# Reshaping a nanobody against ribosomal protein L29

A lone cysteine sits among leucines and alanines on a helical face of 50S ribosomal protein L29 from Candidatus Peregrinibacteria. This greasy patch, bordered by charged and polar side chains, is where our nanobody docks. Every structure and binding effect described here is computed, and none is measured.

Target sequence: MTKQTSIAELRRMQIKDLLGEIRAQEHTVSKLRLGVKLRKEKDTAKYRGEKRQLARMCTVLAEKQTEELPAQKPGSTVSVSQKSAAKHAHSPSKKS

Starting nanobody: QVQLVESGGGLVQAGASLRLSCAASGSISDADIVFPGWYRQAPGKQRELVAAITNNGNAANYADSVKGRFTISRDRAKNMVYLQMNSLKPEDTAVYYCNFITYAGDDYLSSWGQGTQVTVSS

Backbone model:
């Protein structure tokens, strides 16, 4: 509620959970943005703080997107170009 | 399945502008889209984020090398995302890929386009 998730905690999240957090945070920021524009929300620092948190979440998501490129899921959309999923900095095991 | 089609790439001189477009089609619900964006990969380099934007437009992330020159925008009604690239430099030469991330039930799909080549000559 009042606690912001740290960047280290965000980095440990699965992408699915991070996507959920981003959607919730975007809703919060949208409400604050409208409130500031209509001069009903006086705490512009709160708005800027929640925007910064959203940007932090999105930075982490982009990191995960460039690190994790699973090439083998049938039914994935056309993922034409990128095969660098094999970076493995955080891959669990090599026995597969 | 979601299909992404990029367009707007080409060969231009340094200092020129280009506008990239990404059209999403297929089984797509706007409410499930999270962080559409553009990534690029130059020869011999790893793919990197260029710009991405939240679906409601409340936050946009830019690589430091493109801040002030590139602008990402989102047309939710048409399922489009755009990248306006101004003051292009030879360092911007790369294949540019569109990415949509969507929820799919208990999971997600990360969808990438085929890429559009941008070449900037000195």
């Amino acid at each position: 509620m009042t606690k912001q998730t740290s960047i280290a905690e965000l980095r440990r999240m699965q992408i699915k959970d991070l996507l959920g957090e981003i959607r919730a945070q975007e809703h919060t920021v949208s409400k604050l943005r409208l409130g500031v524009k209509l001069r009903k929300e006086k705490d512009t620092a709160k708005y800027r703080g929640e925007k910064r948190q959203l940007a932090r979440m999105c930075t982490v998501l982009a990191e995960k997107q460039t690190e994790e490129l699973p090439a083998q899921k049938p039914g994935s959309t056309v993922s034409v170009s990128q095969k660098s999923a094999a970076k493995h900095a955080h891959s669990p095991s090599k026995k597969s | 399945q979601v299909q992404l089609v990029e367009s707007g790439g080409g060969l231009v001189q340094a200092g020129a502008s280009l506008r990239l477009s990404c059209a999403a089609s297929g089984s797509i619900s706007d409410a499930d889209i999270v962080f559409p964006g553009w990534y690029r990969q130059a020869p011999g380099k790893q793919r990197e984020l260029v710009a991405a934007i939240t679906n409601n437009g409340n936050a946009a992330n830019y690589a430091d090398s493109v801040k002030g020159r590139f602008t990402i925008s989102r047309d939710r009604a048409k399922n489009m995302v755009y990248l306006q690239m101004n003051s292009l430099k030879p360092e911007d030469t790369a294949v540019y890929y569109c990415n949509f991330i969507t929820y799919a039930g208990d999971d997600y799909l990360s969808s990438w386009g085929q890429g559009t080549q941008v070449t900037v000559s000195s």

Residues are numbered sequentially along each chain, without an antibody numbering scheme.

At the outset, the nanobody's Phe35 in CDR1 rests on the target's Cys58 and Leu61. In CDR3, Ile101, Tyr103 and Tyr108 gather around the target's Leu19. CDR2 hydrogen-bonds to the target's Glu26, Ser30, Ala55 and Thr59, while framework residues cover the target from Ala62 to Leu69. Each mutant is built on the current lead and compared with it, beginning with this starting design.

## 1. F35R + N56L + I101V

With F35R + N56L + I101V, predicted affinity is much lower, and the starting design remains the lead. No reliable pose emerges, so only the old contacts offer clues. Arginine puts a charge where the binder's Phe35 met the target's Cys58 and Leu61, and valine shortens Ile101 beside the target's Leu19. Either could hurt, as could the change at CDR2's Asn56, which lay against the target's Glu26.

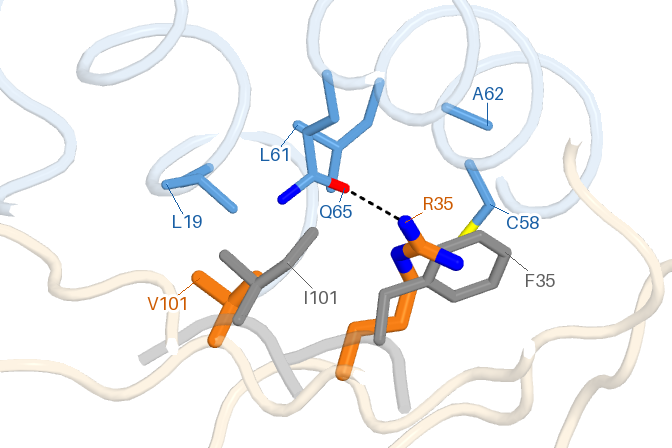
F35R and I101V near the target's Leu19, Cys58, Leu61 and Gln65, with old side chains gray, new ones orange and target residues blue. The close-ups each come from a single predicted structure, whose polar contacts are dashed; a bond that most other predictions lack is treated as absent in the text.

## 2. N61R + Y108E

The N61R + Y108E mutant is far less likely to bind, by the model, and is dropped without a dependable pose. In CDR2, Asn61 hydrogen-bonded to the target's Thr59 and Ala55 backbone, a spot where arginine may be too long. In CDR3, glutamate seems a poor substitute for a ring lying on the target's Ile15, Lys16 and Leu19.

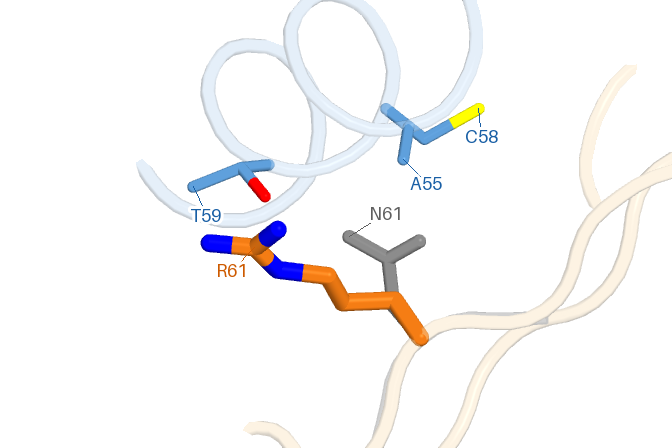
N61R laid onto the earlier design's pose, beside the target's Ala55, Cys58 and Thr59.

## 3. N61S + Y108W

N61S + Y108W raises predicted affinity and becomes the current lead. The binder's Trp108 covers the same target residues as tyrosine did, plausibly gaining from its broader ring. Ser61 keeps the bond to the target's Thr59 but loses the one to Ala55. As the pose shifts, framework Tyr39 gains a hydrogen bond to the target's Gln65, while Thr54 and Asn56 in CDR2 give up theirs to Glu26. Neither mutation can claim the gain alone.

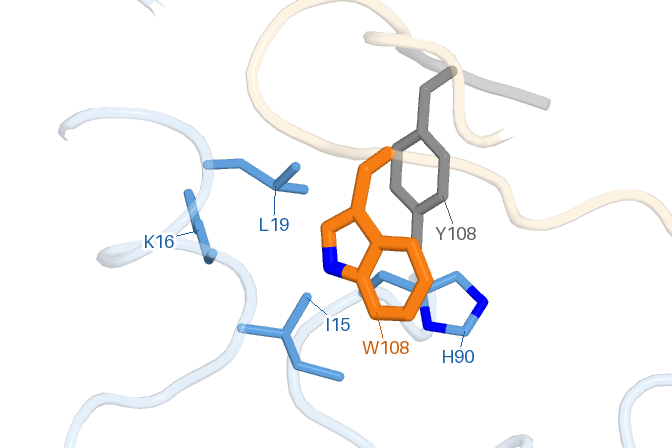
Y108W with the target's Ile15, Lys16, Leu19 and His90.

## 4. N58W + N99Y + W108K

Predicted affinity falls steeply for N58W + N99Y + W108K, so the lead stands. The model cannot place this mutant confidently. Bulky rings replace the binder's Asn58 and Asn99, which hydrogen-bonded to the target's Arg33 and Gln65, respectively. Lysine at 108 also trades a broad ring for a positive charge that could repel the target's Lys16.

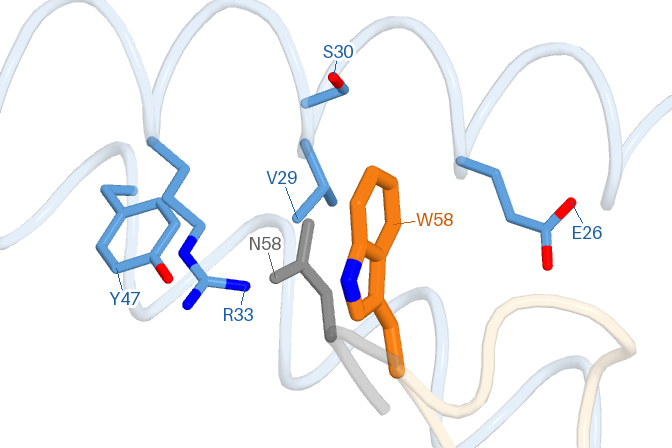
N58W near the target's Glu26, Val29, Ser30 and Arg33.

## 5. F35Y + I101L

F35Y + I101L leaves the nanobody less likely to bind, by the model, and is set aside. The binder's Tyr35 still reaches the target's Cys58 but no longer Leu61, perhaps because a hydroxyl suits this nonpolar patch poorly. Leu101 keeps isoleucine's partners. The pose moves, however, and framework Trp112 leaves the target's Leu69. Even conservative swaps can have distant effects.

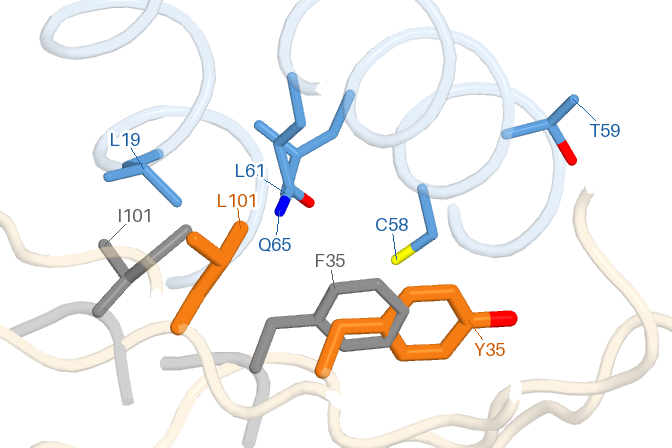
I101L and F35Y around the target's Leu19, Cys58, Leu61 and Gln65.

## 6. N99T + D107E + L109V

For N99T + D107E + L109V, all in CDR3, predicted affinity is lower and the lead is unchanged. The binder's Thr99 fails to replace asparagine's hydrogen bond to the target's Gln65. Positions 107 and 109, previously almost unengaged, now touch Lys83 and Val78 in the target's tail. These outlying contacts apparently do not make up for losses at the main site, where the binder's Tyr39 also slips off the target's Thr66.

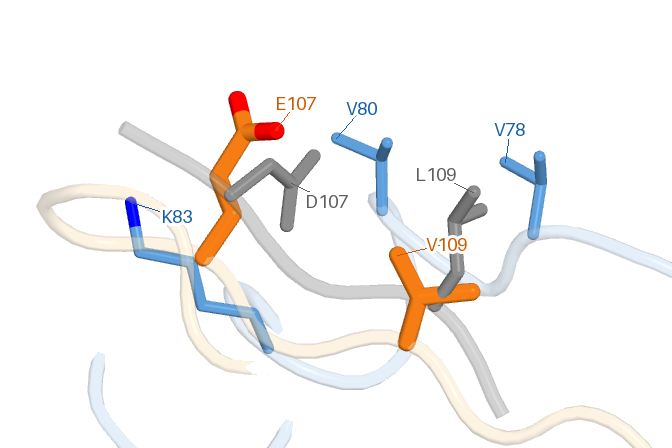
D107E and L109V near the target's Val78, Val80 and Lys83, with the old binder laid onto the new pose.

## 7. N58Q + S61N

The model rates N58Q + S61N less likely to bind, and it is not kept. The binder's Asn61 regains its bond to the target's Ala55 backbone, though neighboring Ala59 loses touch with that residue. The longer Gln58 hydrogen-bonds to the target's Ser30 instead of Arg33 and leaves Val29. These exchanges do not clearly explain the decline.

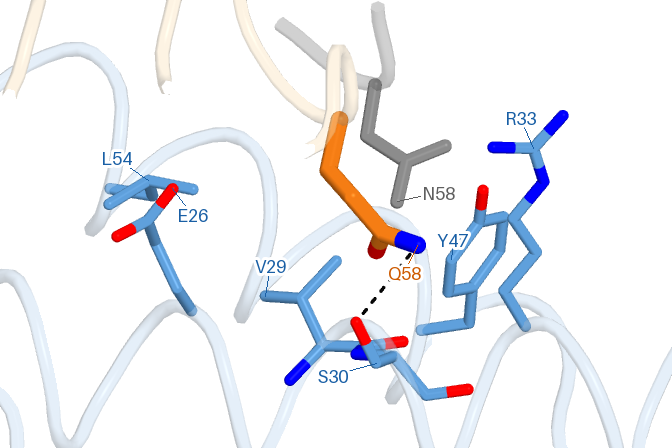
N58Q among the target's Glu26, Val29, Ser30 and Arg33.

## 8. S61N + D107Y + L109R

Predicted affinity is higher with S61N + D107Y + L109R, which takes over as the current lead. The binder's Asn61 again bonds to both Ala55 and Thr59 of the target. Tyr107 finds no stable partner, and Arg109 only grazes the target's Lys87.

In the shifted pose, the binder's Thr54 and Asn56 recover their bonds to the target's Glu26, while Tyr103 and Asp106 lose bonds to Leu19 and Lys16. S61N also appeared in the previous mutant, so a mutation's company matters, and the CDR3 changes may act indirectly.

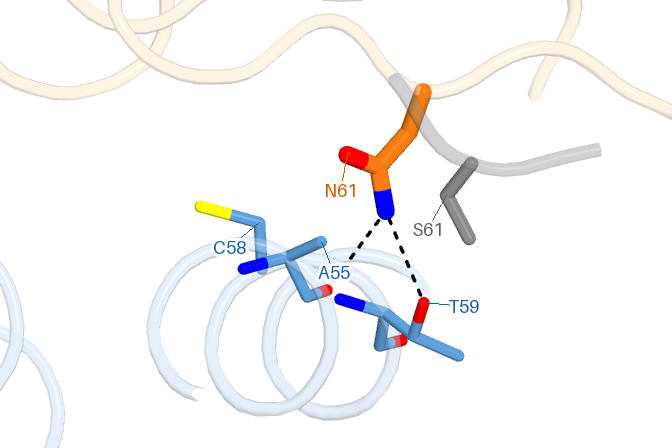
S61N beside the target's Ala55, Cys58 and Thr59.

## 9. T54N + N99P

T54N + N99P sharply lowers predicted affinity and is discarded. The binder's Asn54 stays on the target's Leu54 but loses threonine's bond to Glu26. Pro99 touches the target's Gln65, yet has no polar side chain to bond with it. The pose changes too, pulling the binder's Phe35 off the target's Cys58 and breaking a salt bridge between the binder's Asp32 and the target's Arg23.

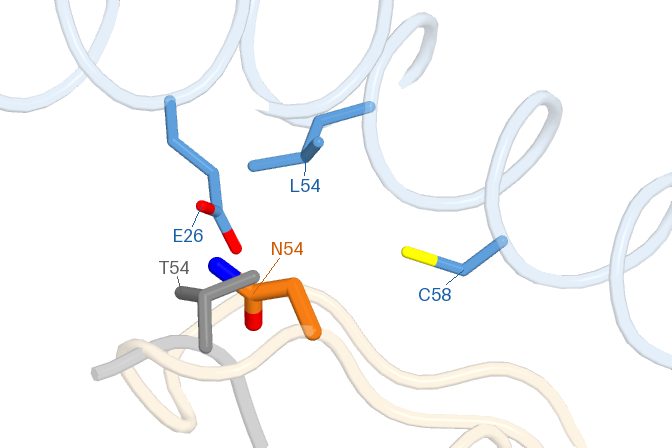
T54N with the target's Glu26, Leu54 and Cys58.

## 10. T54I + Y103S

With T54I + Y103S, binding is less likely, by the model, and the lead holds. The binder's Ile54 lacks the hydroxyl that bonded to the target's Glu26 and settles on Cys58 instead. Tyr103 had spread over the target's Lys16, Leu19, Gly20 and Arg23, whereas little Ser103 merely brushes Arg23. The binder's Val34 also leaves the target's Leu19 and Ile22, so reduced cover of this helix is a plausible cost.

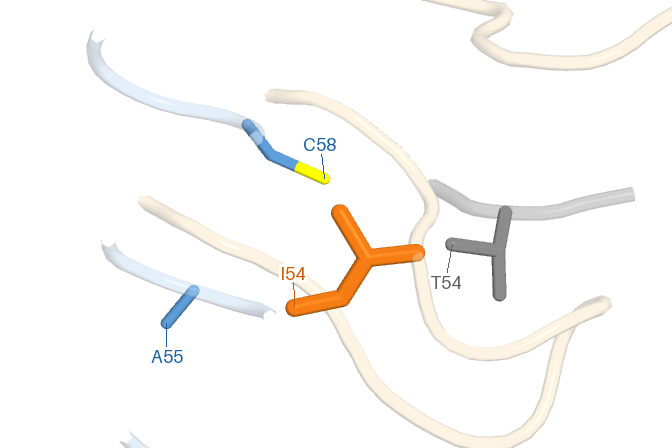
T54I near the target's Ala55 and Cys58, with the old binder laid onto the new pose.

## 11. N61D + Y103E

A large drop in predicted affinity follows N61D + Y103E, which is not carried forward. No trustworthy pose is found. Aspartate at the binder's position 61 matches asparagine in size but cannot donate a hydrogen bond to a backbone carbonyl, the likely partner on the target's Ala55. Glu103 meanwhile replaces the ring over the target's Leu19 with a charge.

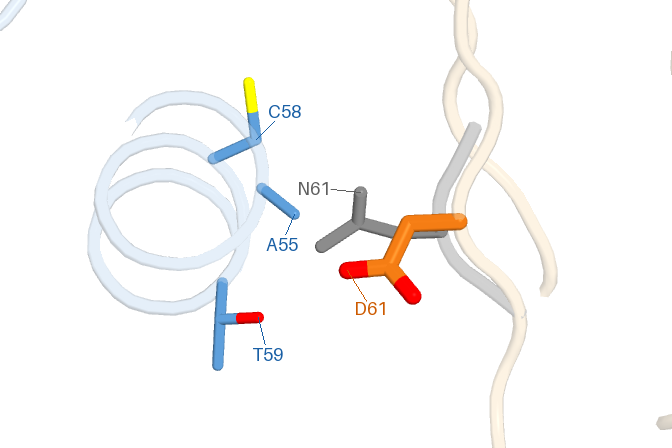
N61D laid onto the earlier design's pose, next to the target's Ala55, Cys58 and Thr59.

## 12. N58S + W108M

By the model, N58S + W108M is much less likely to bind, leaving the lead in place. Again the pose is too uncertain to read. In the lead, the binder's Asn58 bonds to the target's Glu26, Ser30 and Arg33, and serine may be too short to span them. Methionine at 108 is hydrophobic but lacks the flat surface that tryptophan lays on the target's Ile15, Lys16 and Leu19.

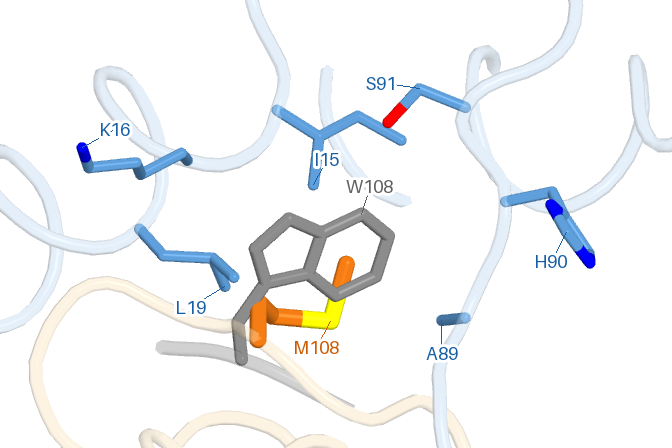
W108M laid onto the earlier design's pose, by the target's Ile15, Lys16 and Leu19.

## 13. N56L + W108Y

Predicted affinity goes down with N56L + W108Y, and neither mutation is retained. The binder's Leu56 preserves the backbone bond to the target's Glu26 but cannot make asparagine's bond to Ser30, and nearby Asn58 loses its own bond to Glu26. Tyr108 keeps tryptophan's partners with a smaller ring. The result fits a preference for tryptophan, though the CDR2 losses could equally account for it.

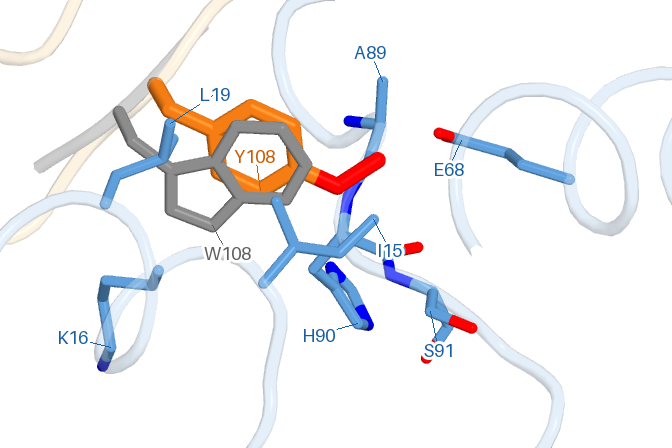
W108Y against the target's Ile15, Lys16 and Leu19.

## 14. A31L + V34I + D106G

The A31L + V34I + D106G mutant has much lower predicted affinity and is rejected. The binder's Leu31 and Gly106 lose faint contacts with the target's Arg23 and Lys16. In CDR1, Ile34 keeps valine's hold on the target's Leu19 and Ile22 and adds Arg23, but the binder's Tyr103 lifts off Lys16 and Leu19. Crowding by isoleucine or a looser CDR3 from glycine might be responsible.

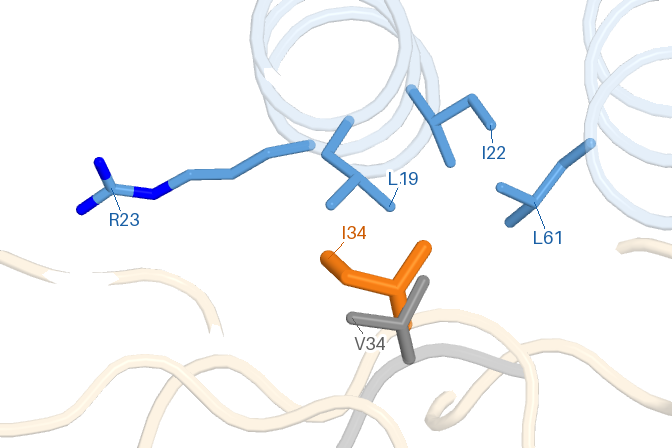
V34I among the target's Leu19, Ile22, Arg23 and Leu61.

## 15. D32W + N55T

D32W + N55T makes binding far less likely, by the model, so the lead stays. The binder's Trp32 leans on the target's Arg23 but forfeits aspartate's salt bridge. Thr55 bonds to the target's Glu26, which asparagine scarcely reached, yet the binder's Gly57 and Asn58 lose their bonds to that same residue. A new hydrogen bond may simply displace existing ones.

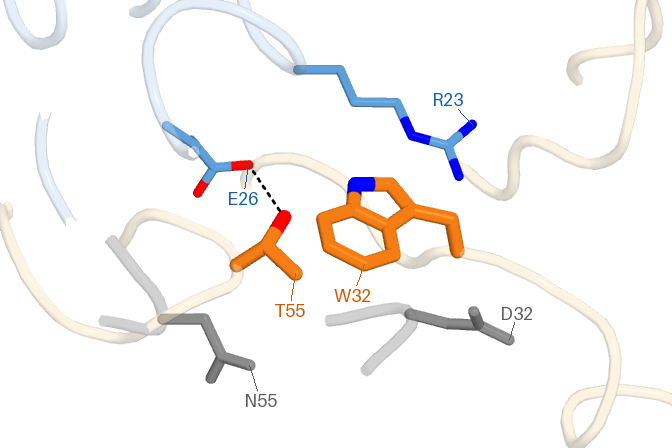
D32W and N55T with the target's Arg23 and Glu26.

## 16. A31E + N58L

With A31E + N58L, predicted affinity is higher, and this mutant becomes the current lead. The binder's Glu31 bonds through its backbone to the target's Arg23, and Asp32 swaps its salt bridge for a similar bond. Leu58 gives up asparagine's hydrogen bonds and rests against the target's Arg33, whose long stem can suit a nonpolar neighbor.

The pose shifts, and the binder's Thr54 loses its bond to the target's Glu26, but Phe35 now also reaches Ile22 and Leu54. That fuller hydrophobic packing may outweigh the lost polar contacts, although the two mutations cannot be separated.

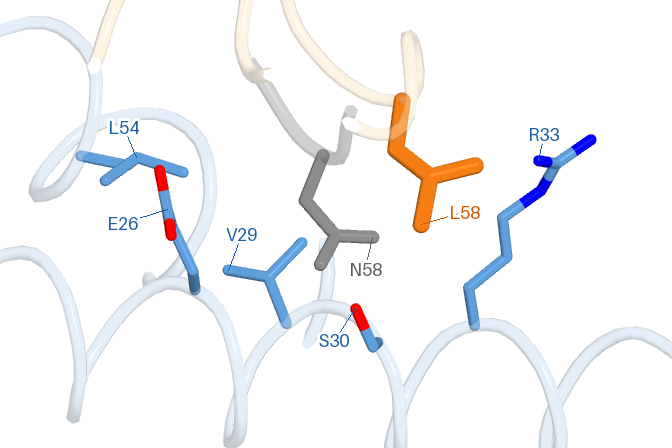
N58L near the target's Glu26, Val29, Ser30 and Arg33.

## The resulting design

Mutant 16 is the best overall, carrying A31E + N58L + D107Y + Y108W + L109R relative to the start. Its predicted affinity is much higher than the starting nanobody's, and the model has moderate confidence in its interface.

Final nanobody: QVQLVESGGGLVQAGASLRLSCAASGSISDEDIVFPGWYRQAPGKQRELVAAITNNGLAANYADSVKGRFTISRDRAKNMVYLQMNSLKPEDTAVYYCNFITYAGDYWRSSWGQGTQVTVSS

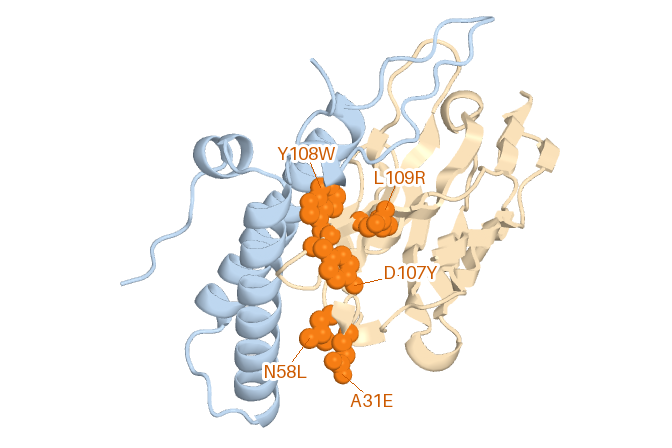
The whole final complex, with the target pale blue, the binder pale orange and side chains that differ from the start as orange spheres.

## What this target asks of a binder

Because mutations always came in groups, these preferences are inferences. The predictions favor a hydrophobic center, with the binder's Phe35 on the target's Ile22, Leu54, Cys58 and Leu61. Around the target's Leu19, they favor Val34, Ile101 and aromatic rings at 103 and 108, with tryptophan at 108 in every improved mutant.

At the edges, they favor neutral hydrogen-bonding side chains: Asn61 by the target's Ala55 and Thr59, where serine is also tolerated, Asn56 by Ser30, and Asn99, Ser110 and Tyr39 around Gln65. The best design also keeps Thr54 on the target's Leu54, sets Leu58 against Arg33, and bonds to Arg23 through the backbone of the acidic Glu31 and Asp32.

The predictions argue against charges at binder positions 35, 61, 103 and 108, against removing the rings at 103 and 108, and against replacing Thr54 or Asn99. Above all, they favor keeping the hydrophobic patch covered, even at the price of some surrounding hydrogen bonds.